The starting design was a 79-residue minibinder that laid two helices against an aldehyde-activating protein from Zhongshania, possibly a single domain of it.

Target sequence: MSYKSLGSCPCENVNFSVTLPQALEHYRPRKCDCDFCRHHNASYLSDPNGRLDITSSVTLRASKQGSEQASFLSCPHCQALIAVVYAFPTGLKGAINTALLANPKLLQVAVDVSPKNLSRNDKRIRWNETWFTVSINGLNNFNL

Starting binder: QLALGFEPSILMQLLLFGMRDALEVDDEEDETFAEEDARVYLERARASGDPEMEAYVTQQVDEFQRALDAKRARRAARQ

Backbone model:
């Protein structure tokens, strides 16, 4: 079974759907303690067996923050933080900012996490094992 | 099939970020990862049917590989 949840940035130029193996009520968002994520009060949802599909009429802004290897995608119009992503040889992976879900109240209470204590390689391993497969306007990977 | 109606600037930006990190940080695993990622992206650019994207990605990957080879040679000489 799969469960689909929708969301968008406030200006609605960026829309997304998440496809999950479980209902939203079973998930605890992860609240990252890096400076950027704390400034945005960002919490993230992902599932390695799920999928994040982003559709945007505008080119998303990608940015790097501090020493963070992953990139942050935001709407260029309303500046909303959409997702954190990383490009693997097998495809684009990422996690969605839960504030943008249509029904974020269904989620369980967020868990504080501190990934900055991991090595660069251990972060990549963790992302590959926990993040969604991501597509942007139907493009979803750097297939081998 | 990966040629986009909107510019593929996000995918190019992610590739460029990874290659830049690999050149700036002294981490052999980052270097290997970025090298593999660049190769895959180049293959996709070649298959896309978009000659401007293919030319741009080819140039960026070639510049990266030359810089990475030079970096690795400097590291080897110090040992």
């Amino acid at each position: 079974m799969s469960y689909k949840s929708l969301g968008s940035c406030p200006c609605e130029n960026v829309n997304f759907s998440v496809t999950l193996p479980q209902a939203l009520e079973h998930y605890r968002p992860r609240k990252c303690d890096c400076d950027f994520c704390r400034h945005h009060n960002a919490s993230y949802l992902s599932d390695p067996n799920g999928r994040l599909d982003i559709t945007s009429s505008v080119t998303l802004r990608a940015s790097k923050q501090g020493s963070e290897q992953a990139s942050f995608l935001s709407c260029p119009h309303c500046q909303a933080l959409i997702a954190v992503v990383y490009a693997f040889p097998t495809g684009l992976k990422g996690a969605i900012n839960t504030a943008l879900l249509a029904n974020p109240k269904l989620l369980q209470v967020a868990v504080d996490v501190s990934p900055k204590n991991l090595s660069r390689n251990d972060k990549r391993i963790r992302w590959n094992e926990t993040w969604f497969t991501v597509s942007i306007n139907g493009l979803n990977n750097f297939n081998l | 099939q990966l040629a986009l109606g909107f510019e593929p600037s996000i995918l190019m930006q992610l590739l460029l970020f990874g290659m830049r990190d690999a050149l700036e940080v002294d981490d052999e695993e980052d270097e290997t990862f970025a090298e593999e990622d660049a190769r895959v992206y180049l293959e996709r650019a070649r298959a896309s049917g978009d000659p401007e994207m293919e030319a741009y990605v080819t140039q960026q990957v070639d510049e990266f590989q030359r810089a990475l080879d030079a970096k690795r040679a400097r590291r080897a000489a110090r040992q």

Structures and changes in binding all came from computer prediction, with nothing measured in the lab. Binder residues named here are numbered below 60, and target residues from 60 upward.

On the binder's first helix, I10 rested among the target's L60, A62, L73 and I136, while L11 met L139 and L14 met V85. Further along, D21 formed salt bridges with the target's K64 and R120. On the second helix, D30 paired with R120 and R124, and F33 lay against Y86, F88, P89 and R124. Each candidate was built on the best design so far, the incumbent, and compared with it.

The first candidate, F17R, was predicted to decline in affinity from the incumbent. On the first helix, F17 had covered the target's A62, S63 and K64, whereas arginine reached only K64. The binder shifted, losing the salt bridges from D21 to R120 and D30 to R124. A positive charge beside a lysine was probably a poor replacement for the ring.

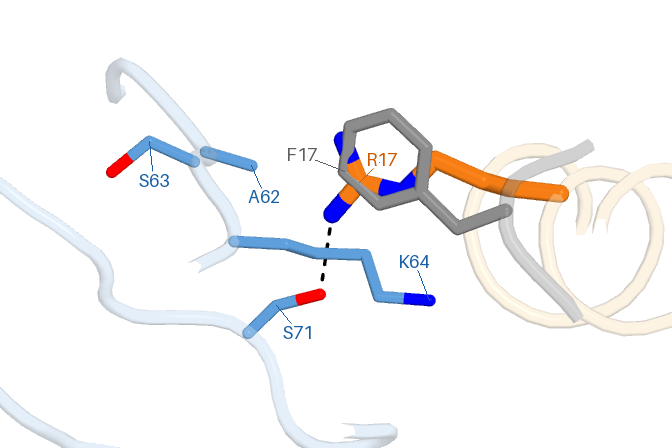
F17R near target A62, S63, K64 and S71, with the old side chain gray, the new one orange and target residues blue. Throughout, dashed lines are the polar contacts of just the one model drawn; a bond that most other predictions lack is treated as absent in the text.

In the computational screen, F33V with R44E was predicted to weaken binding. Both sat on the second helix. Valine gave up the ring's broad contact around the target's Y86 to P89 and only grazed R124, while glutamate kept little of arginine's contact with F142. Lost surface plausibly mattered, though the blame could not be divided.

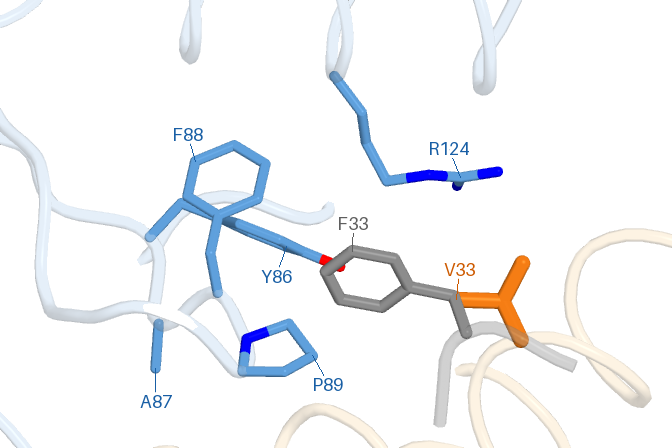
F33V with target Y86, A87, F88, P89 and R124.

Versus the incumbent, the candidate carrying L11F and G18N was predicted to be the stronger binder. The first helix settled into a new position, with F11 among the target's A87, G91, L92, N141 and F142 where leucine had met only L139. Glycine had made no lasting contact, but N18 lay against Y86 and hydrogen-bonded to the A87 backbone. Either the larger nonpolar surface or the new bond could have helped, and both substitutions were carried forward.

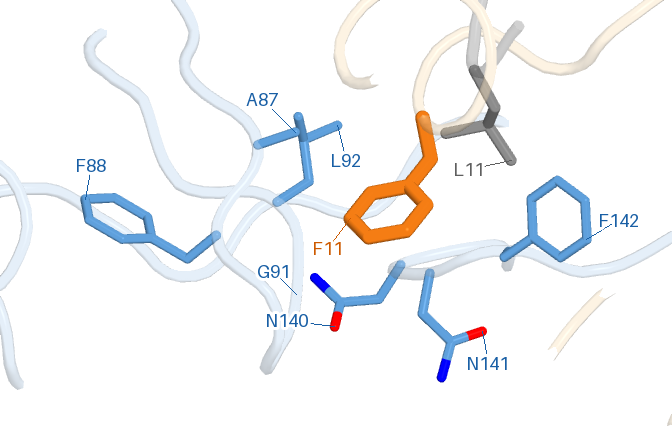
L11F with target A87, F88, G91, L92 and N140 to F142.

M12E with R44E was flagged for a predicted loss of affinity. The binder's M12, on the first helix, and R44 had both touched the target's F142. E12 found no stable partner, and E44 only brushed P89 and T90. Short, charged side chains probably covered that aromatic ring less well than the long ones they replaced.

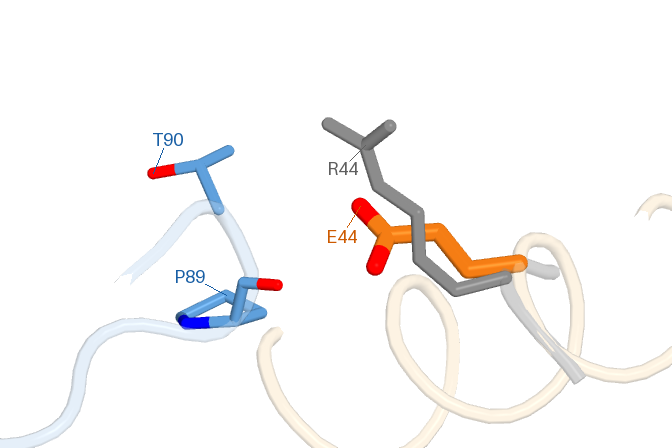
R44E near target P89 and T90, with the old binder laid onto the new pose.

Weaker binding was computed for D30Y. Tyrosine touched the target's Q69, R120 and R124 and hydrogen-bonded to Y86, but the aspartate's salt bridges to both arginines were gone. Charge pairing appeared to be worth more here than a wider spread of contacts.

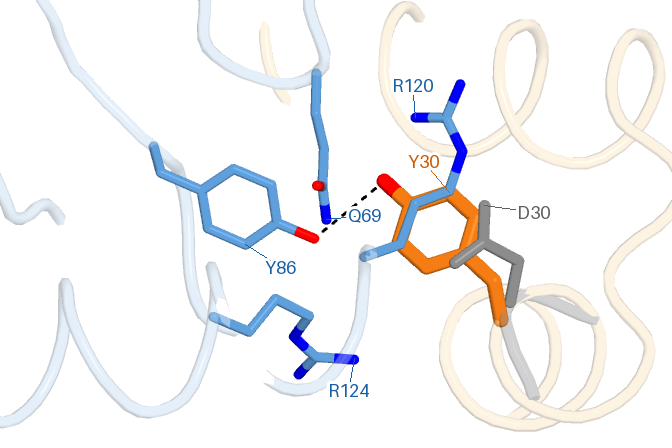
D30Y with target Q69, Y86, R120 and R124.

F11K brought a steep decline in predicted affinity. Of the target residues that had surrounded the phenylalanine, lysine retained only G91. The site, lined partly by A87, L92 and F142, seemed to need nonpolar bulk and to offer little to a charged amine.

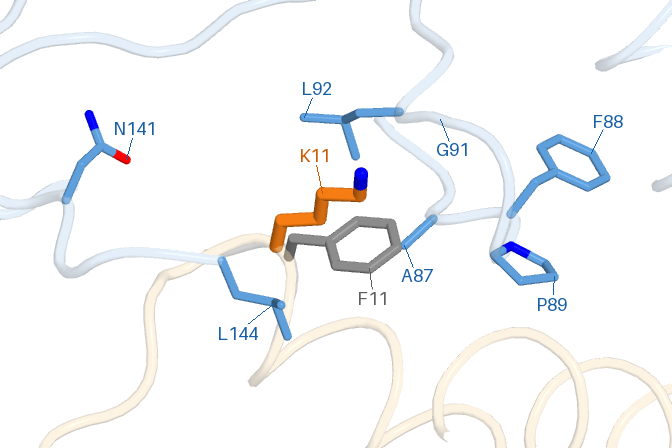
F11K with target A87 to P89, G91, L92, N141 and L144.

The screen predicted that F33D with Y41K, both on the second helix, would weaken binding. D33 traded the ring's contacts with the target's N121 and R124 for a salt bridge to R124. K41 reached L144, where tyrosine had only skimmed F142. Meanwhile, the binder's F11 slipped off A87 and G91, which may have outweighed the new charge pair.

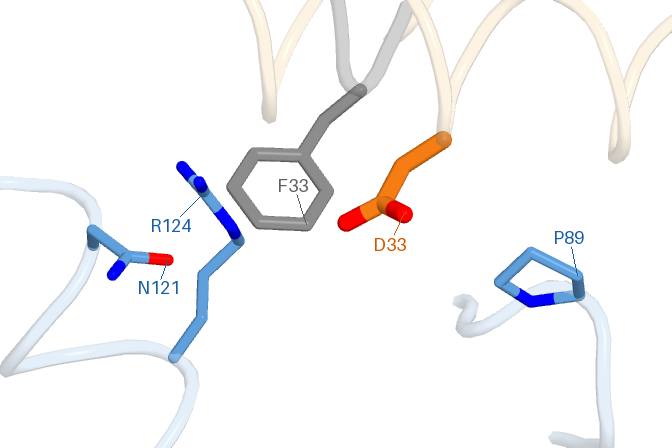
F33D with target P89, N121 and R124.

Against the incumbent, N18S was predicted to bind far more weakly. Serine lost both the contact with the target's Y86 and the hydrogen bond to the A87 backbone, and the binder's F11 and L15 also left A87. Serine is polar too, but was presumably too short. This single change suggested that asparagine helped hold the helix in place.

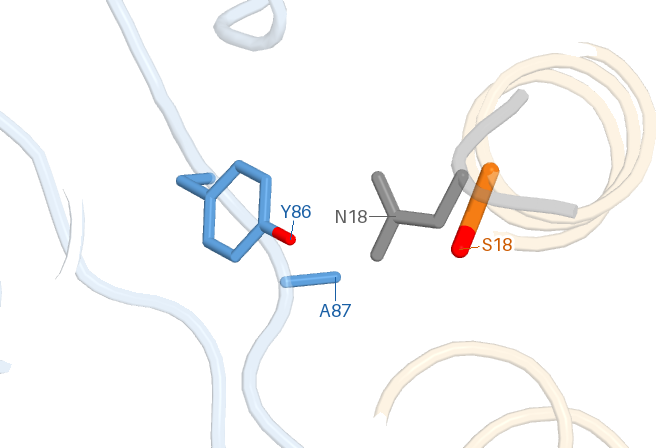
N18S with target Y86 and A87.

L15R was flagged for a large predicted gain in affinity. On the first helix, leucine had simply rested against the target's A87. Arginine hydrogen-bonded to the backbone of F88, P89 and L144, and the binder's F6 and S9 engaged F142, with S9 bonding to its backbone. Arginine's long reach and multiple donors suit exposed carbonyls, and probably let it tie separate stretches of the target together. This candidate became the incumbent.

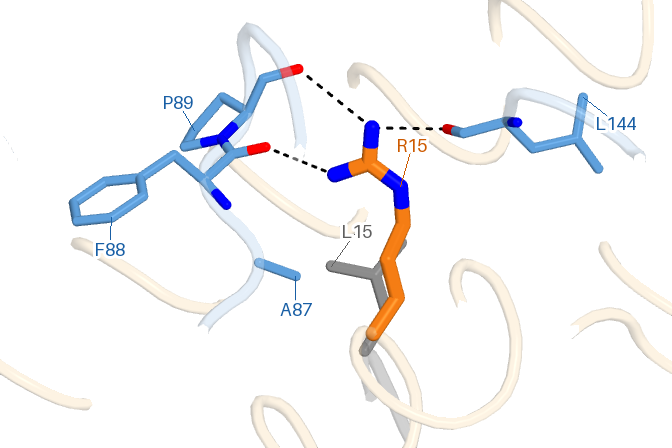
L15R with target A87, F88, P89 and L144.

Much weaker binding was computed for I10S with F11L. Serine left the target's L60, L73 and I136, touching F142 and making a backbone-to-backbone hydrogen bond with N140 instead. Leucine kept A87 and L92 but lost G91, N143 and L144. Shrinking these neighbouring side chains likely stripped away much of the helix's nonpolar grip, though neither change was isolated.

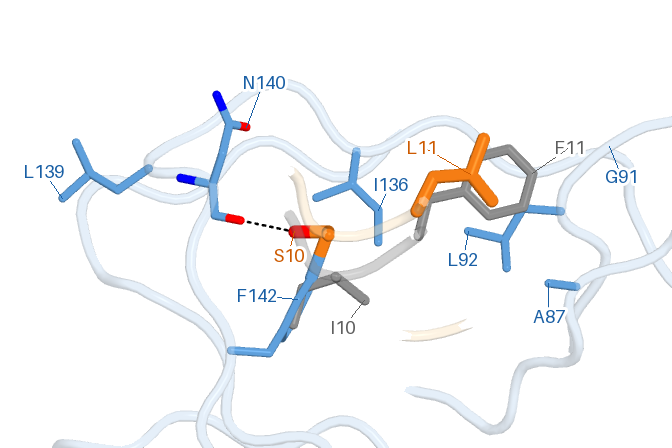
F11L and I10S with target A87, G91, L92, I136, L139, N140 and F142.

With V40Y, predicted affinity fell below the incumbent's. Tyrosine on the second helix met the target's P89 just as valine had, gaining no new partner, while the binder's F6 and S9 lost F142. The extra bulk may have unsettled that part of the interface indirectly.

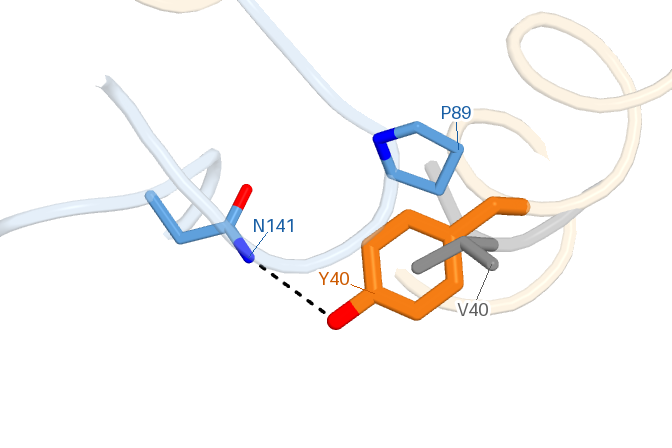
V40Y with target P89 and N141.

In the screen, I10M was predicted to weaken binding sharply. Methionine kept the target's L73 and I136 and exchanged L60 for A62, and again F6 and S9 let go of F142. So modest a local change did not fully explain the drop, but isoleucine's rigid, branched shape may have fitted better than a flexible chain.

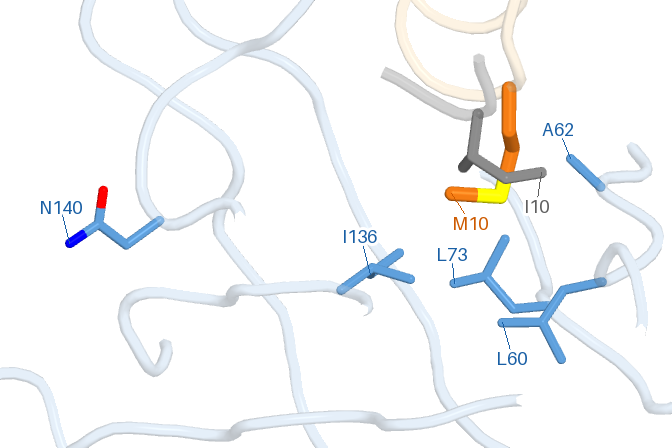
I10M with target L60, A62, L73, I136 and N140.

Compared with the incumbent, F6I with A45Q was expected to be the weaker binder. In the binder's opening loop, isoleucine lost the ring's contact with the target's F142, and S9 came away too. On the second helix, glutamine merely grazed L144, as alanine had. The contacts pointed toward position 6, without separating the two substitutions.

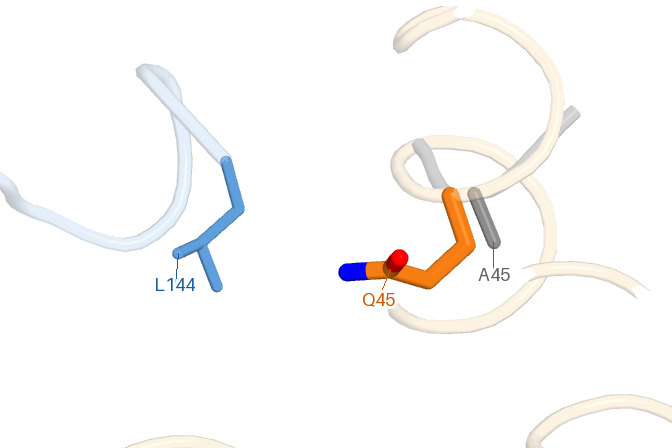
A45Q with target L144.

E36F drew a flag for lower predicted affinity. Both the old and new side chains on the second helix touched the target's P89. Elsewhere, the binder's N18 regained Y86 and F6 lost F142. These small changes left the result largely unexplained.

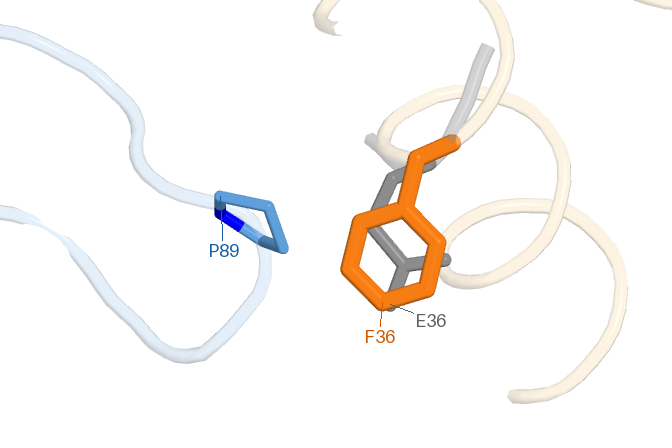
E36F with target P89.

For M12E, now made alone, the computed binding was weaker. Glutamate kept methionine's contact with the target's L144 and added F142, but the binder's S9 lost its hydrogen bond to the F142 backbone. A carboxylate was probably ill suited to these nonpolar neighbours, even when it touched them.

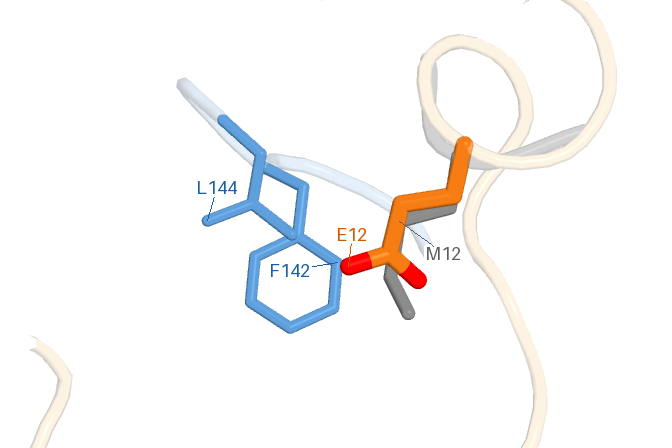
M12E with target F142 and L144.

S9K with R44E lowered predicted affinity relative to the incumbent. In the opening loop, lysine gave up serine's contacts with the target's N141 and F142, including the hydrogen bond, and only brushed N143. Position 44 switched from L144 to F142, and the binder's R15 lost its bond to L144. Losing these backbone bonds was a plausible cause, though either substitution could have been responsible.

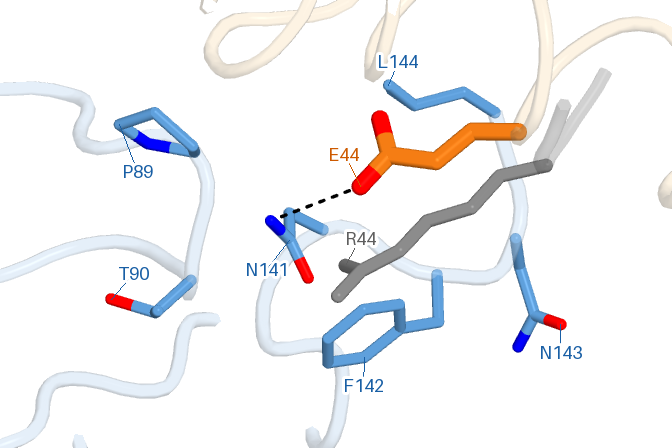
R44E with target P89, T90 and N141 to L144.

The best design overall carried L11F, G18N and L15R. It was predicted to bind far better than the starting design, with a confidently modelled interface.

Final binder: QLALGFEPSIFMQLRLFNMRDALEVDDEEDETFAEEDARVYLERARASGDPEMEAYVTQQVDEFQRALDAKRARRAARQ

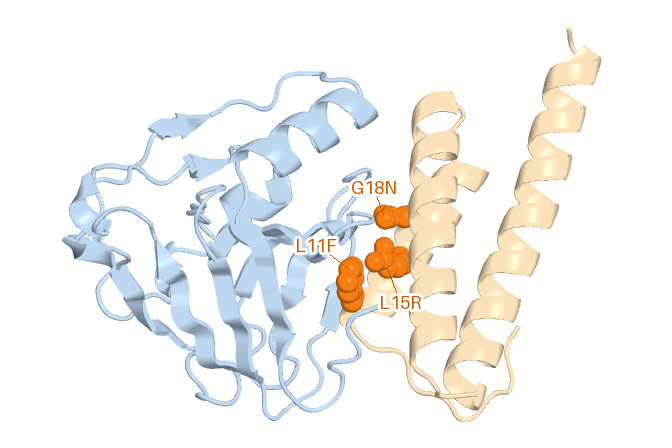
The final complex, with the target pale blue, the binder pale orange and side chains that differ from the start as orange spheres.

Taken together, the predictions favored a first helix combining nonpolar fit with hydrogen bonds to the target's backbone. The target appeared to want branched isoleucine at binder position 10, against L60, L73 and I136, and a large nonpolar ring at 11, beside A87, G91 and L92. It favored asparagine at 18, reaching the A87 backbone, and arginine at 15, reaching the backbone of F88, P89 and L144.

Around that core, the predictions favored phenylalanine at 17 beside the target's K64, aspartate at 30 facing R120 and R124, and methionine at 12 against L144. F6 and S9, at the target's F142, were worth keeping on less direct evidence, as were F33 and R44, since all were changed only alongside other substitutions.

The changes to avoid were a positive charge at 11 or 17, an acid at 12, serine at 18, methionine at 10, and aromatic rings at 30, 36 or 40. Touching more of the target was not enough: the largest predicted gain came with a side chain whose length and chemistry matched the backbone in front of it.